Side chains at the interface of a minibinder and a THUMP domain

A tyrosine on one of the target's strands offers a binder two things at once: a ring to pack against and a hydroxyl for hydrogen bonding. The target is the THUMP domain of a probable tRNA sulfurtransferase from Moorella thermoacetica, and its partner here is a 93-residue minibinder. All structures and outcomes below are computed predictions, untested by experiment.

Target sequence: EAVARRLQRVFGIVSMSPVATAPLELEAIKKAALAVLKDSPGSTFKVQAQRPNKRFPLTSPEVNQELGAYLLTHSQGQRVDVHHPDRVIHVEIRDEGAYIYSRI

Starting binder: SIEMIFHIRGGYSIVVVVRKDKSPFTNGFIARLRFLKKGQGDPLGIVELSDLREIEDAIRKFLYKIGPKKDAEAAVKVSMEFVRNAVEELRNQ

Predicted complex (target, then binder):
């Protein structure tokens, strides 16, 4: 166990996560984020959007707010915890599309 | 399809999408690799390959550019384990 953790750090991989892809449409991104949330364990979450594609019509805080609300209303038993979430739902909005994944 | 994102030191990442392909000339699958950097909207590179050796070489070439060779070889091993398992899973579907 300790050796496995050290191997990860020595080998240059920070993490690996299953990823969902979505077109650059808010409703598609919401659906992908919900799927990622449902596949990840935990009862608390935080949405963290990054927008290297600055042409997307919502800012990162607006994406966080829109997705956070959507996930709360379309899931059961989930709560937002901005300080100590069980996992972070990452959303990367890039030129070719959006990538959504969960990290602890 | 089967999809994974690998985060690498220095703000780099690789998105690997492996999908089934019906062409008799693609070994039954295509892997799309996207090489990404934090803060850049454009990918550093995109390739589609259908040969495990070529996929491994593309990943190795990228990783050698961005970090030490020993870290790169470990990352190649982990990412290629994913690719091989994804290809096998798709063939069993």
């Amino acid at each position: 166990e300790a050796v496995a953790r050290r191997l990860q750090r020595v080998f240059g991989i920070v993490s690996m996560s299953p990823v969902a892809t979505a077109p650059l449409e808010l409703e598609a991104i919401k659906k992908a984020a919900l799927a990622v949330l449902k596949d990840s364990p935990g009862s608390t979450f935080k949405v963290q959007a990054q927008r290297p594609n600055k042409r997307f019509p919502l800012t990162s805080p607006e994406v966080n707010q829109e997705l956070g609300a959507y996930l709360l209303t379309h899931s059961q038993g989930q709560r937002v915890d901005v300080h100590h979430p069980d996992r972070v739902i990452h959303v990367e909005i890039r030129d070719e599309g959006a990538y959504i994944y969960s990290r602890i | 399809s089967i999809e994974m994102i690998f985060h690498i030191r220095g703000g780099y990442s690789i998105v690997v999408v492996v999908r089934k392909d019906k062409s008799p000339f693609t070994n039954g699958f295509i892997a799309r690799l996207r090489f990404l950097k934090k803060g850049q909207g454009d990918p550093l590179g995109i390739v589609e390959l259908s040969d495990l050796r070529e996929i491994e070489d593309a990943i190795r070439k990228f990783l050698y550019k961005i970090g030490p060779k020993k870290d790169a070889e470990a990352a190649v091993k982990v990412s290629m384990e994913f690719v091989r398992n994804a290809v096998e899973e798709l063939r069993n579907q």

The binder's first strand pairs with the target's backbone at Val14, Ser15, Ser17 and Val19. Its third strand and the following loop meet target Arg94, Asp95, Glu96 and Tyr99, while its second helix covers target Phe11 through Ile13. Each candidate is made from, and compared with, the best design so far, called the baseline.

H7F is predicted to bind far more loosely than the starting baseline. Binder His7, in the first strand, pairs through its backbone with target Val14 and Ser15, while its side chain hydrogen bonds to Ser15 and Tyr101 and rests against that tyrosine. With phenylalanine, the binder cannot be placed reliably. A likely reason is that the new ring has no polar atoms to offer.

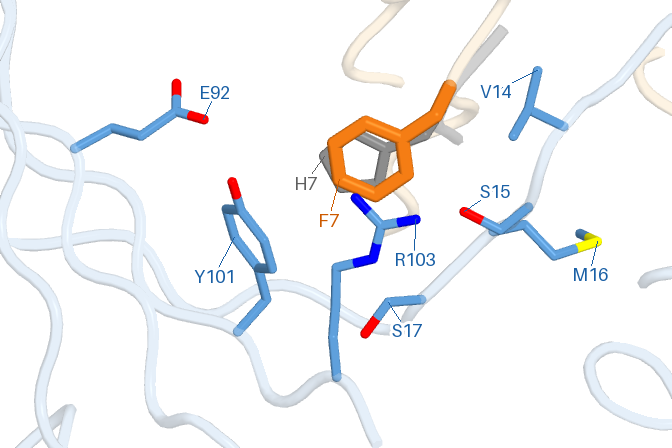
H7F, with the old side chain in gray, the new in orange, and target residues including Ser15 and Tyr101 in blue. The close-ups each come from a single predicted structure, whose polar contacts are dashed; the description keeps to bonds found in a majority of the models.

The L36W candidate is expected to bind much less tightly than the baseline. Binder Leu36, in the third strand, lies against target Arg94. Tryptophan yields no trustworthy complex, so there are no new contacts to inspect, but its large double ring may simply not fit. Leucine stays.

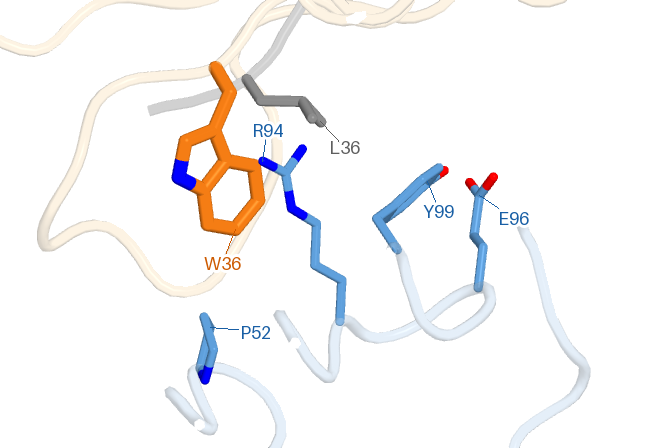
L36W beside target Pro52, Arg94, Glu96 and Tyr99.

H7M sends predicted binding sharply down from the baseline, again leaving the binder's placement uncertain. Methionine is flexible and lacks a ring, yet fares poorly just as phenylalanine does. Neither is suited to replace histidine's hydrogen bonds to the hydroxyls of target Ser15 and Tyr101, which suggests that hydrophobic bulk alone is insufficient here.

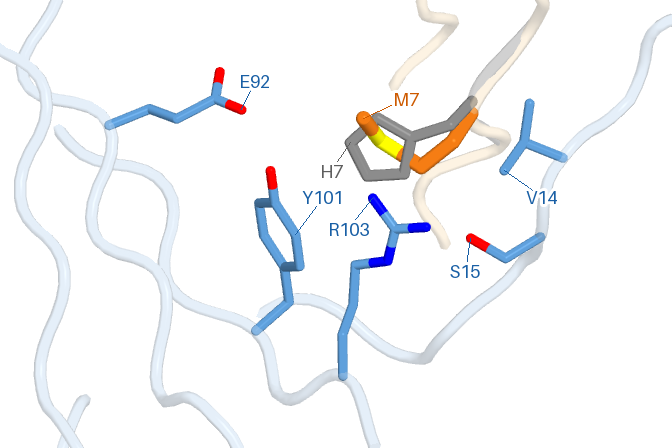
H7M near target Val14, Ser15 and Tyr101.

With D42K, the binder is predicted to outbind the baseline by a wide margin. Binder Asp42, in a loop, makes a backbone hydrogen bond to target Asp95 but also puts two negative charges close together. Lysine only grazes Asp95, so the gain probably reflects relief of repulsion more than a new salt bridge. Elsewhere, binder Phe6 gains contact with target Ile13, and binder Asp71 leaves target Gly12. D42K is carried forward.

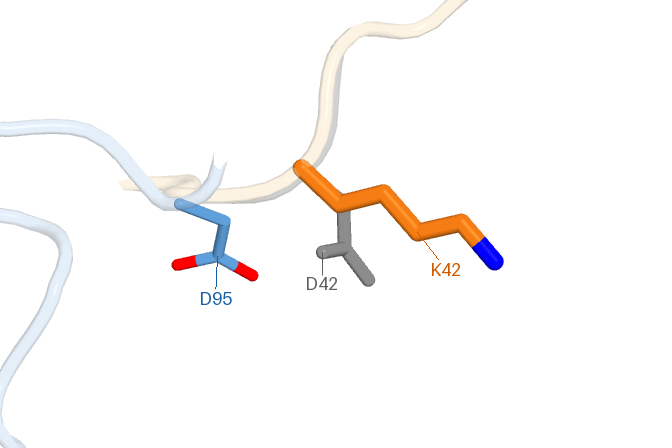
D42K next to target Asp95.

E3S + F25K produces tighter modelled binding than the baseline. Binder Glu3, in the first strand, lies against target Val19 and pairs with its backbone, whereas serine only brushes Pro18 and Val19. Binder position 25, in a loop, has no lasting target contact as either residue. Binder Val78 newly reaches target Met16, but the contacts do not clearly explain the gain, and neither change can be credited alone. Both join the baseline.

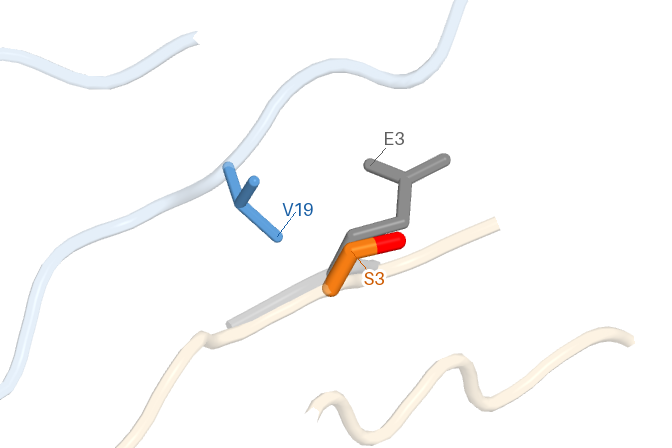
E3S next to target Val19.

The V15L + G41E candidate is computed to bind far less tightly than the baseline. In the binder's second strand, Leu15 keeps valine's contact with target Tyr99 and adds Val19. In the loop, Glu41 loses glycine's backbone hydrogen bond to target Asp95 and hardly reaches Arg94. The binder shifts, its His7 losing the side-chain bonds to target Ser15 and Tyr101, and its Leu36 leaving Arg94. The loop may need glycine's backbone freedom, or leucine may crowd the interface; the pair cannot tell us which.

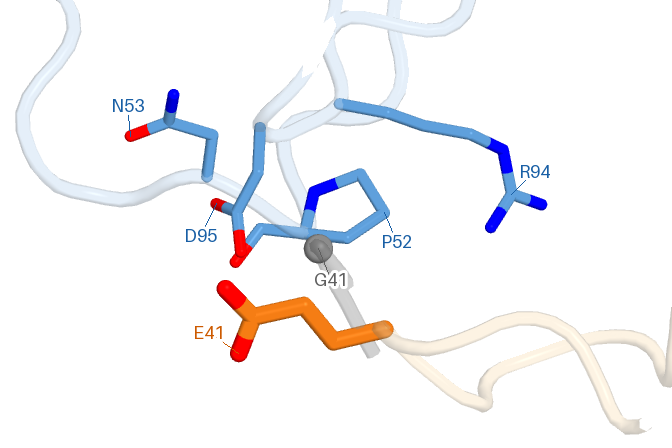
G41E among target Pro52, Asn53, Arg94 and Asp95.

R34P moves predicted binding up from the baseline. Binder Arg34, in the third strand, leans on target Glu96 and hydrogen bonds to Tyr99, while proline scarcely meets either. Contacts appear elsewhere, however: binder Ser3 pairs with the backbone of target Val19, binder Ile8 meets target Ile13, and binder Ile46 meets target Glu96. Removing the long side chain may let the surfaces settle together. Pro34 enters the baseline.

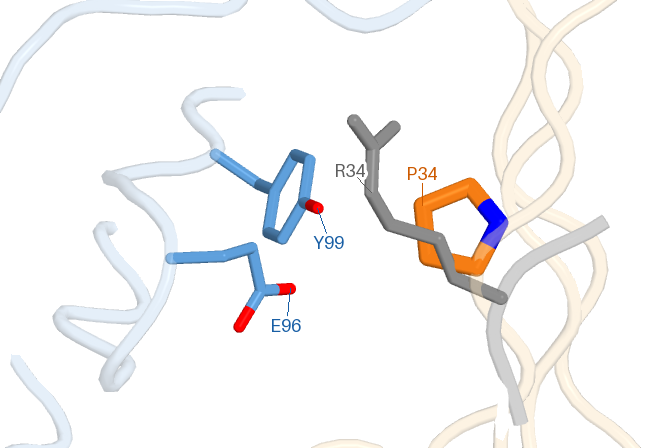
R34P beside target Glu96 and Tyr99.

With D71P, the binder is expected to track the baseline closely. Binder Asp71, in the second helix, now rests on target Arg9 and Phe11. Proline keeps Phe11 and trades Arg9 for Val10, apparently an even exchange. The change is not kept.

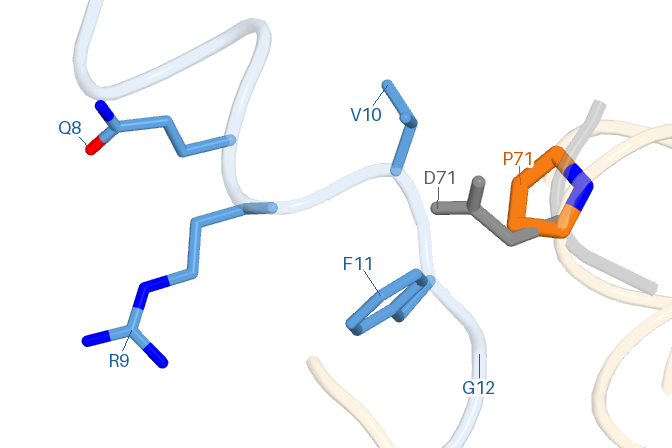
D71P near target Arg9, Val10 and Phe11.

S3I + R9Q gives looser predicted binding than the baseline. Both changes lie in the first strand. Binder Ile3 retains serine's backbone bond and packing with target Val19, and binder Gln9 settles on target Phe11, where arginine only skims target Arg9, Gly12 and Val14. Farther off, binder Leu36 loses target Tyr99 and binder Ile46 loses Glu96. These losses may outweigh the new contact, though they cannot be assigned to either change.

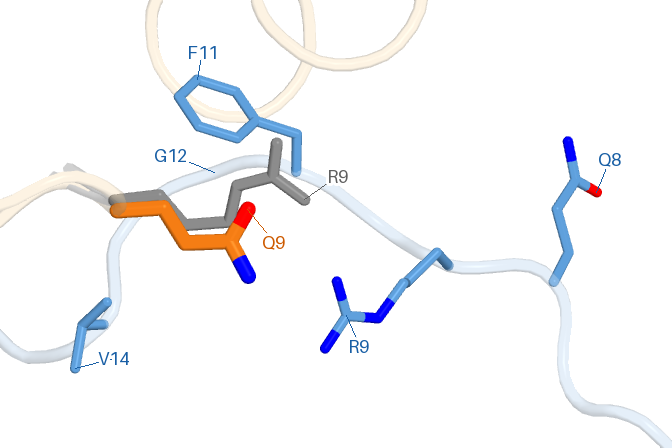
Binder change R9Q near target Arg9, Phe11, Gly12 and Val14.

The D71A candidate is modelled to bind about as tightly as the baseline. Alanine gives up aspartate's packing against target Arg9 and Phe11, making only glancing contact with Val10, Phe11 and Gly12. Together with the proline result, this suggests that the acidic group contributes little. The baseline stands.

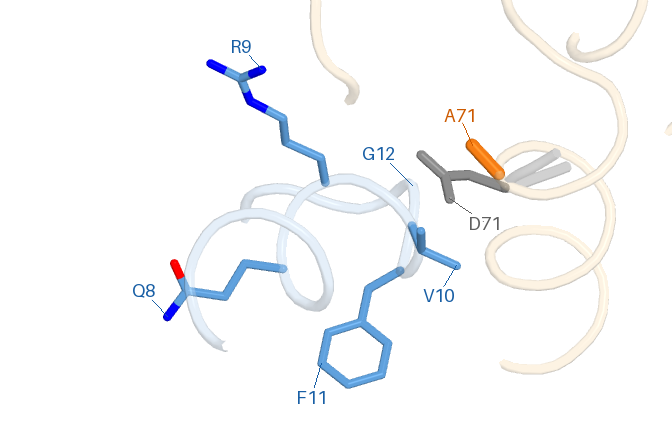
D71A near target Arg9, Val10, Phe11 and Gly12.

H7Q leaves predicted binding level with the baseline. Glutamine preserves the backbone pairing with target Val14 and Ser15 and the hydrogen bond to Tyr101. The side-chain bond to Ser15 and the packing on Tyr101 disappear, as does the contact of binder Ile46 with target Glu96. Set beside phenylalanine and methionine, this suggests that a polar partner for Tyr101 matters more than a ring. His7 is retained.

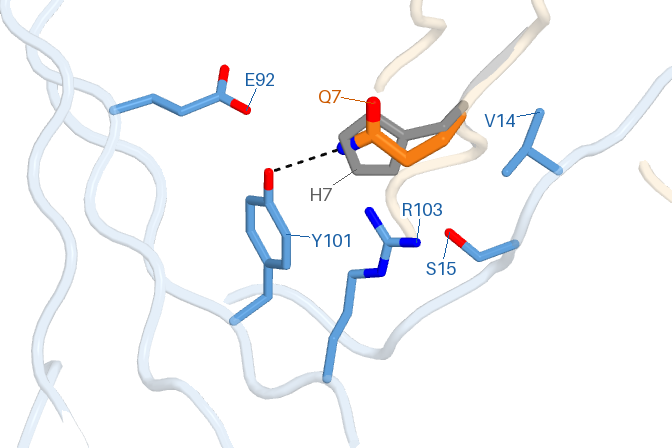
H7Q beside target Val14, Ser15 and Tyr101.

With R9I, the binder is predicted to stay close to the baseline. Isoleucine replaces a scarcely engaged arginine and packs against target Phe11. An aliphatic side chain suits an aromatic neighbour, but an added contact need not bring a net gain, and the change is set aside.

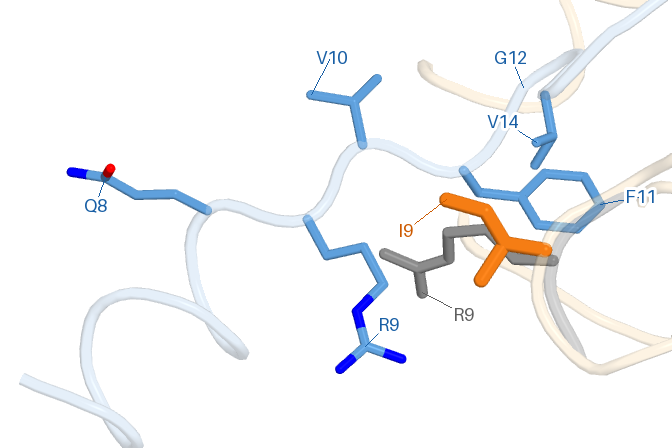
Binder change R9I near target Phe11, Gly12 and Val14.

V78I produces computed binding equivalent to the baseline's. Binder Val78, in the second helix, sits on target Ile13 and Met16. Isoleucine, one carbon larger, holds both and also reaches Phe11. This hydrophobic patch seems to accept either branched side chain, and valine remains.

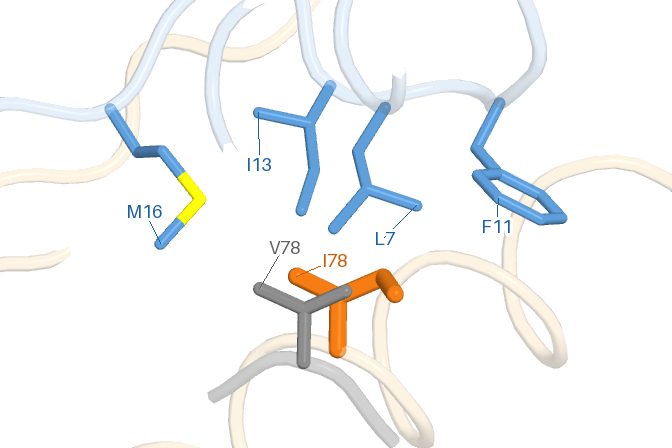
V78I among target Leu7, Phe11, Ile13 and Met16.

The M4E candidate is expected to bind about as well as the baseline. Like methionine, glutamate in the first strand lies along target Met16, Ser17 and Pro18, and it adds a hydrogen bond to the backbone of Ser17. The cost of drawing a charge partly out of water may cancel that benefit. Met4 stays.

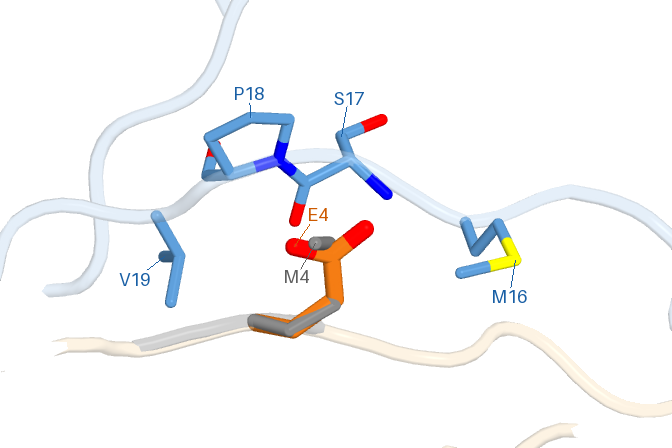
M4E along target Met16, Ser17, Pro18 and Val19.

S3G leaves modelled binding flat against the baseline. Glycine loses serine's packing against target Val19 but keeps the backbone hydrogen bond, so a side chain appears dispensable here. The baseline is unchanged.

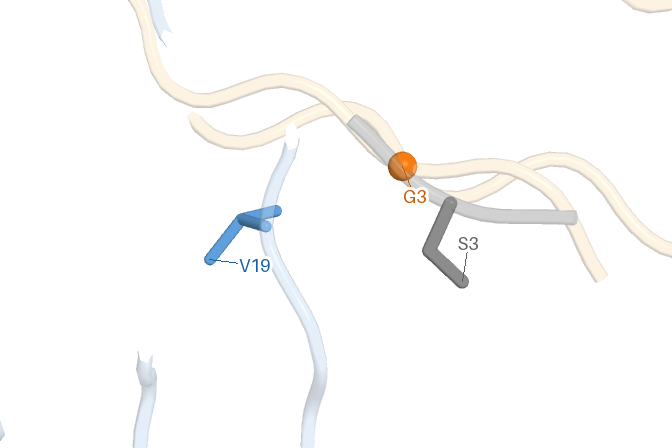
S3G next to target Val19.

With S3Y + K38E, the binder is predicted to fall far short of the baseline. Binder Tyr3 keeps serine's contacts with target Val19, and binder loop position 38 remains at the fringe of target Arg94. Binder Ile46 loses target Glu96, and binder Val78 loses Met16. The local contacts do not explain so large a drop. Tyrosine's bulk or the added negative charge near the target's acidic loop could contribute, but neither is tested alone.

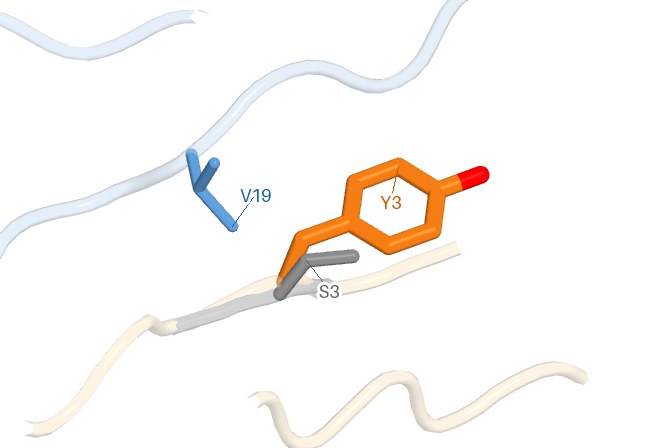
S3Y next to target Val19.

K70E yields predicted binding on a par with the baseline. This second-helix position makes no persistent target contact as lysine or glutamate, which probably explains why reversing its charge matters so little. The change is not adopted.

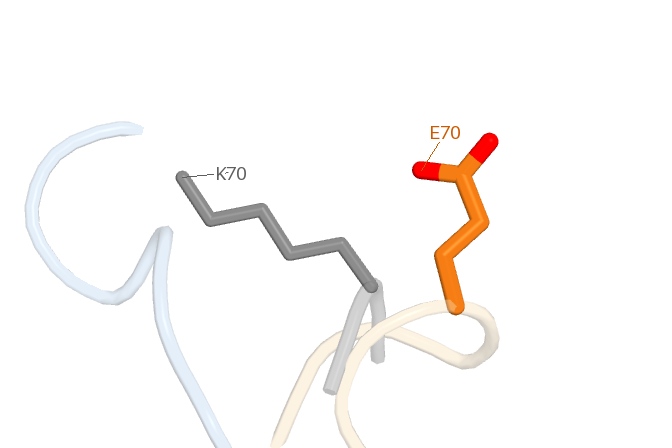
K70E, with the old binder laid onto the new pose and no target residue close enough to draw.

The best design overall carries E3S + F25K + R34P + D42K. It is predicted to bind far better than the start, and its interface is modelled with confidence.

Final binder: SISMIFHIRGGYSIVVVVRKDKSPKTNGFIARLPFLKKGQGKPLGIVELSDLREIEDAIRKFLYKIGPKKDAEAAVKVSMEFVRNAVEELRNQ

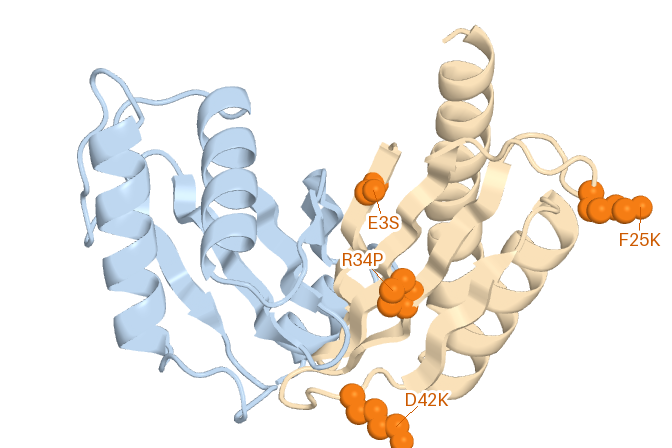
The whole final complex, with the target pale blue, the binder pale orange and side chains that differ from the start as orange spheres.

For this target, the predictions favor a strand whose positions 3, 5 and 7 pair with the target's backbone between Val14 and Val19. Binder position 7 does best with histidine or glutamine, able to hydrogen bond to target Tyr101. The better designs have serine or glycine at position 3, although larger residues are compared only in paired changes. Around this strand, binder Met4, Phe6, Ile8, Ala75 and Val78 cover target Ile13 and Met16, with glutamate tolerated at 4 and isoleucine at 78. Binder Ile5 and Val15 rest on target Tyr101 and Tyr99, respectively.

Facing target Arg94 through Glu96, the predictions favor binder Pro34, a moderately sized Leu36, a loop that retains Gly41, and lysine over aspartate at 42. Binder positions 9, 70 and 71 appear more forgiving. The predictions argue against a nonpolar side chain at 7, tryptophan at 36, and negative charge placed close to target Asp95.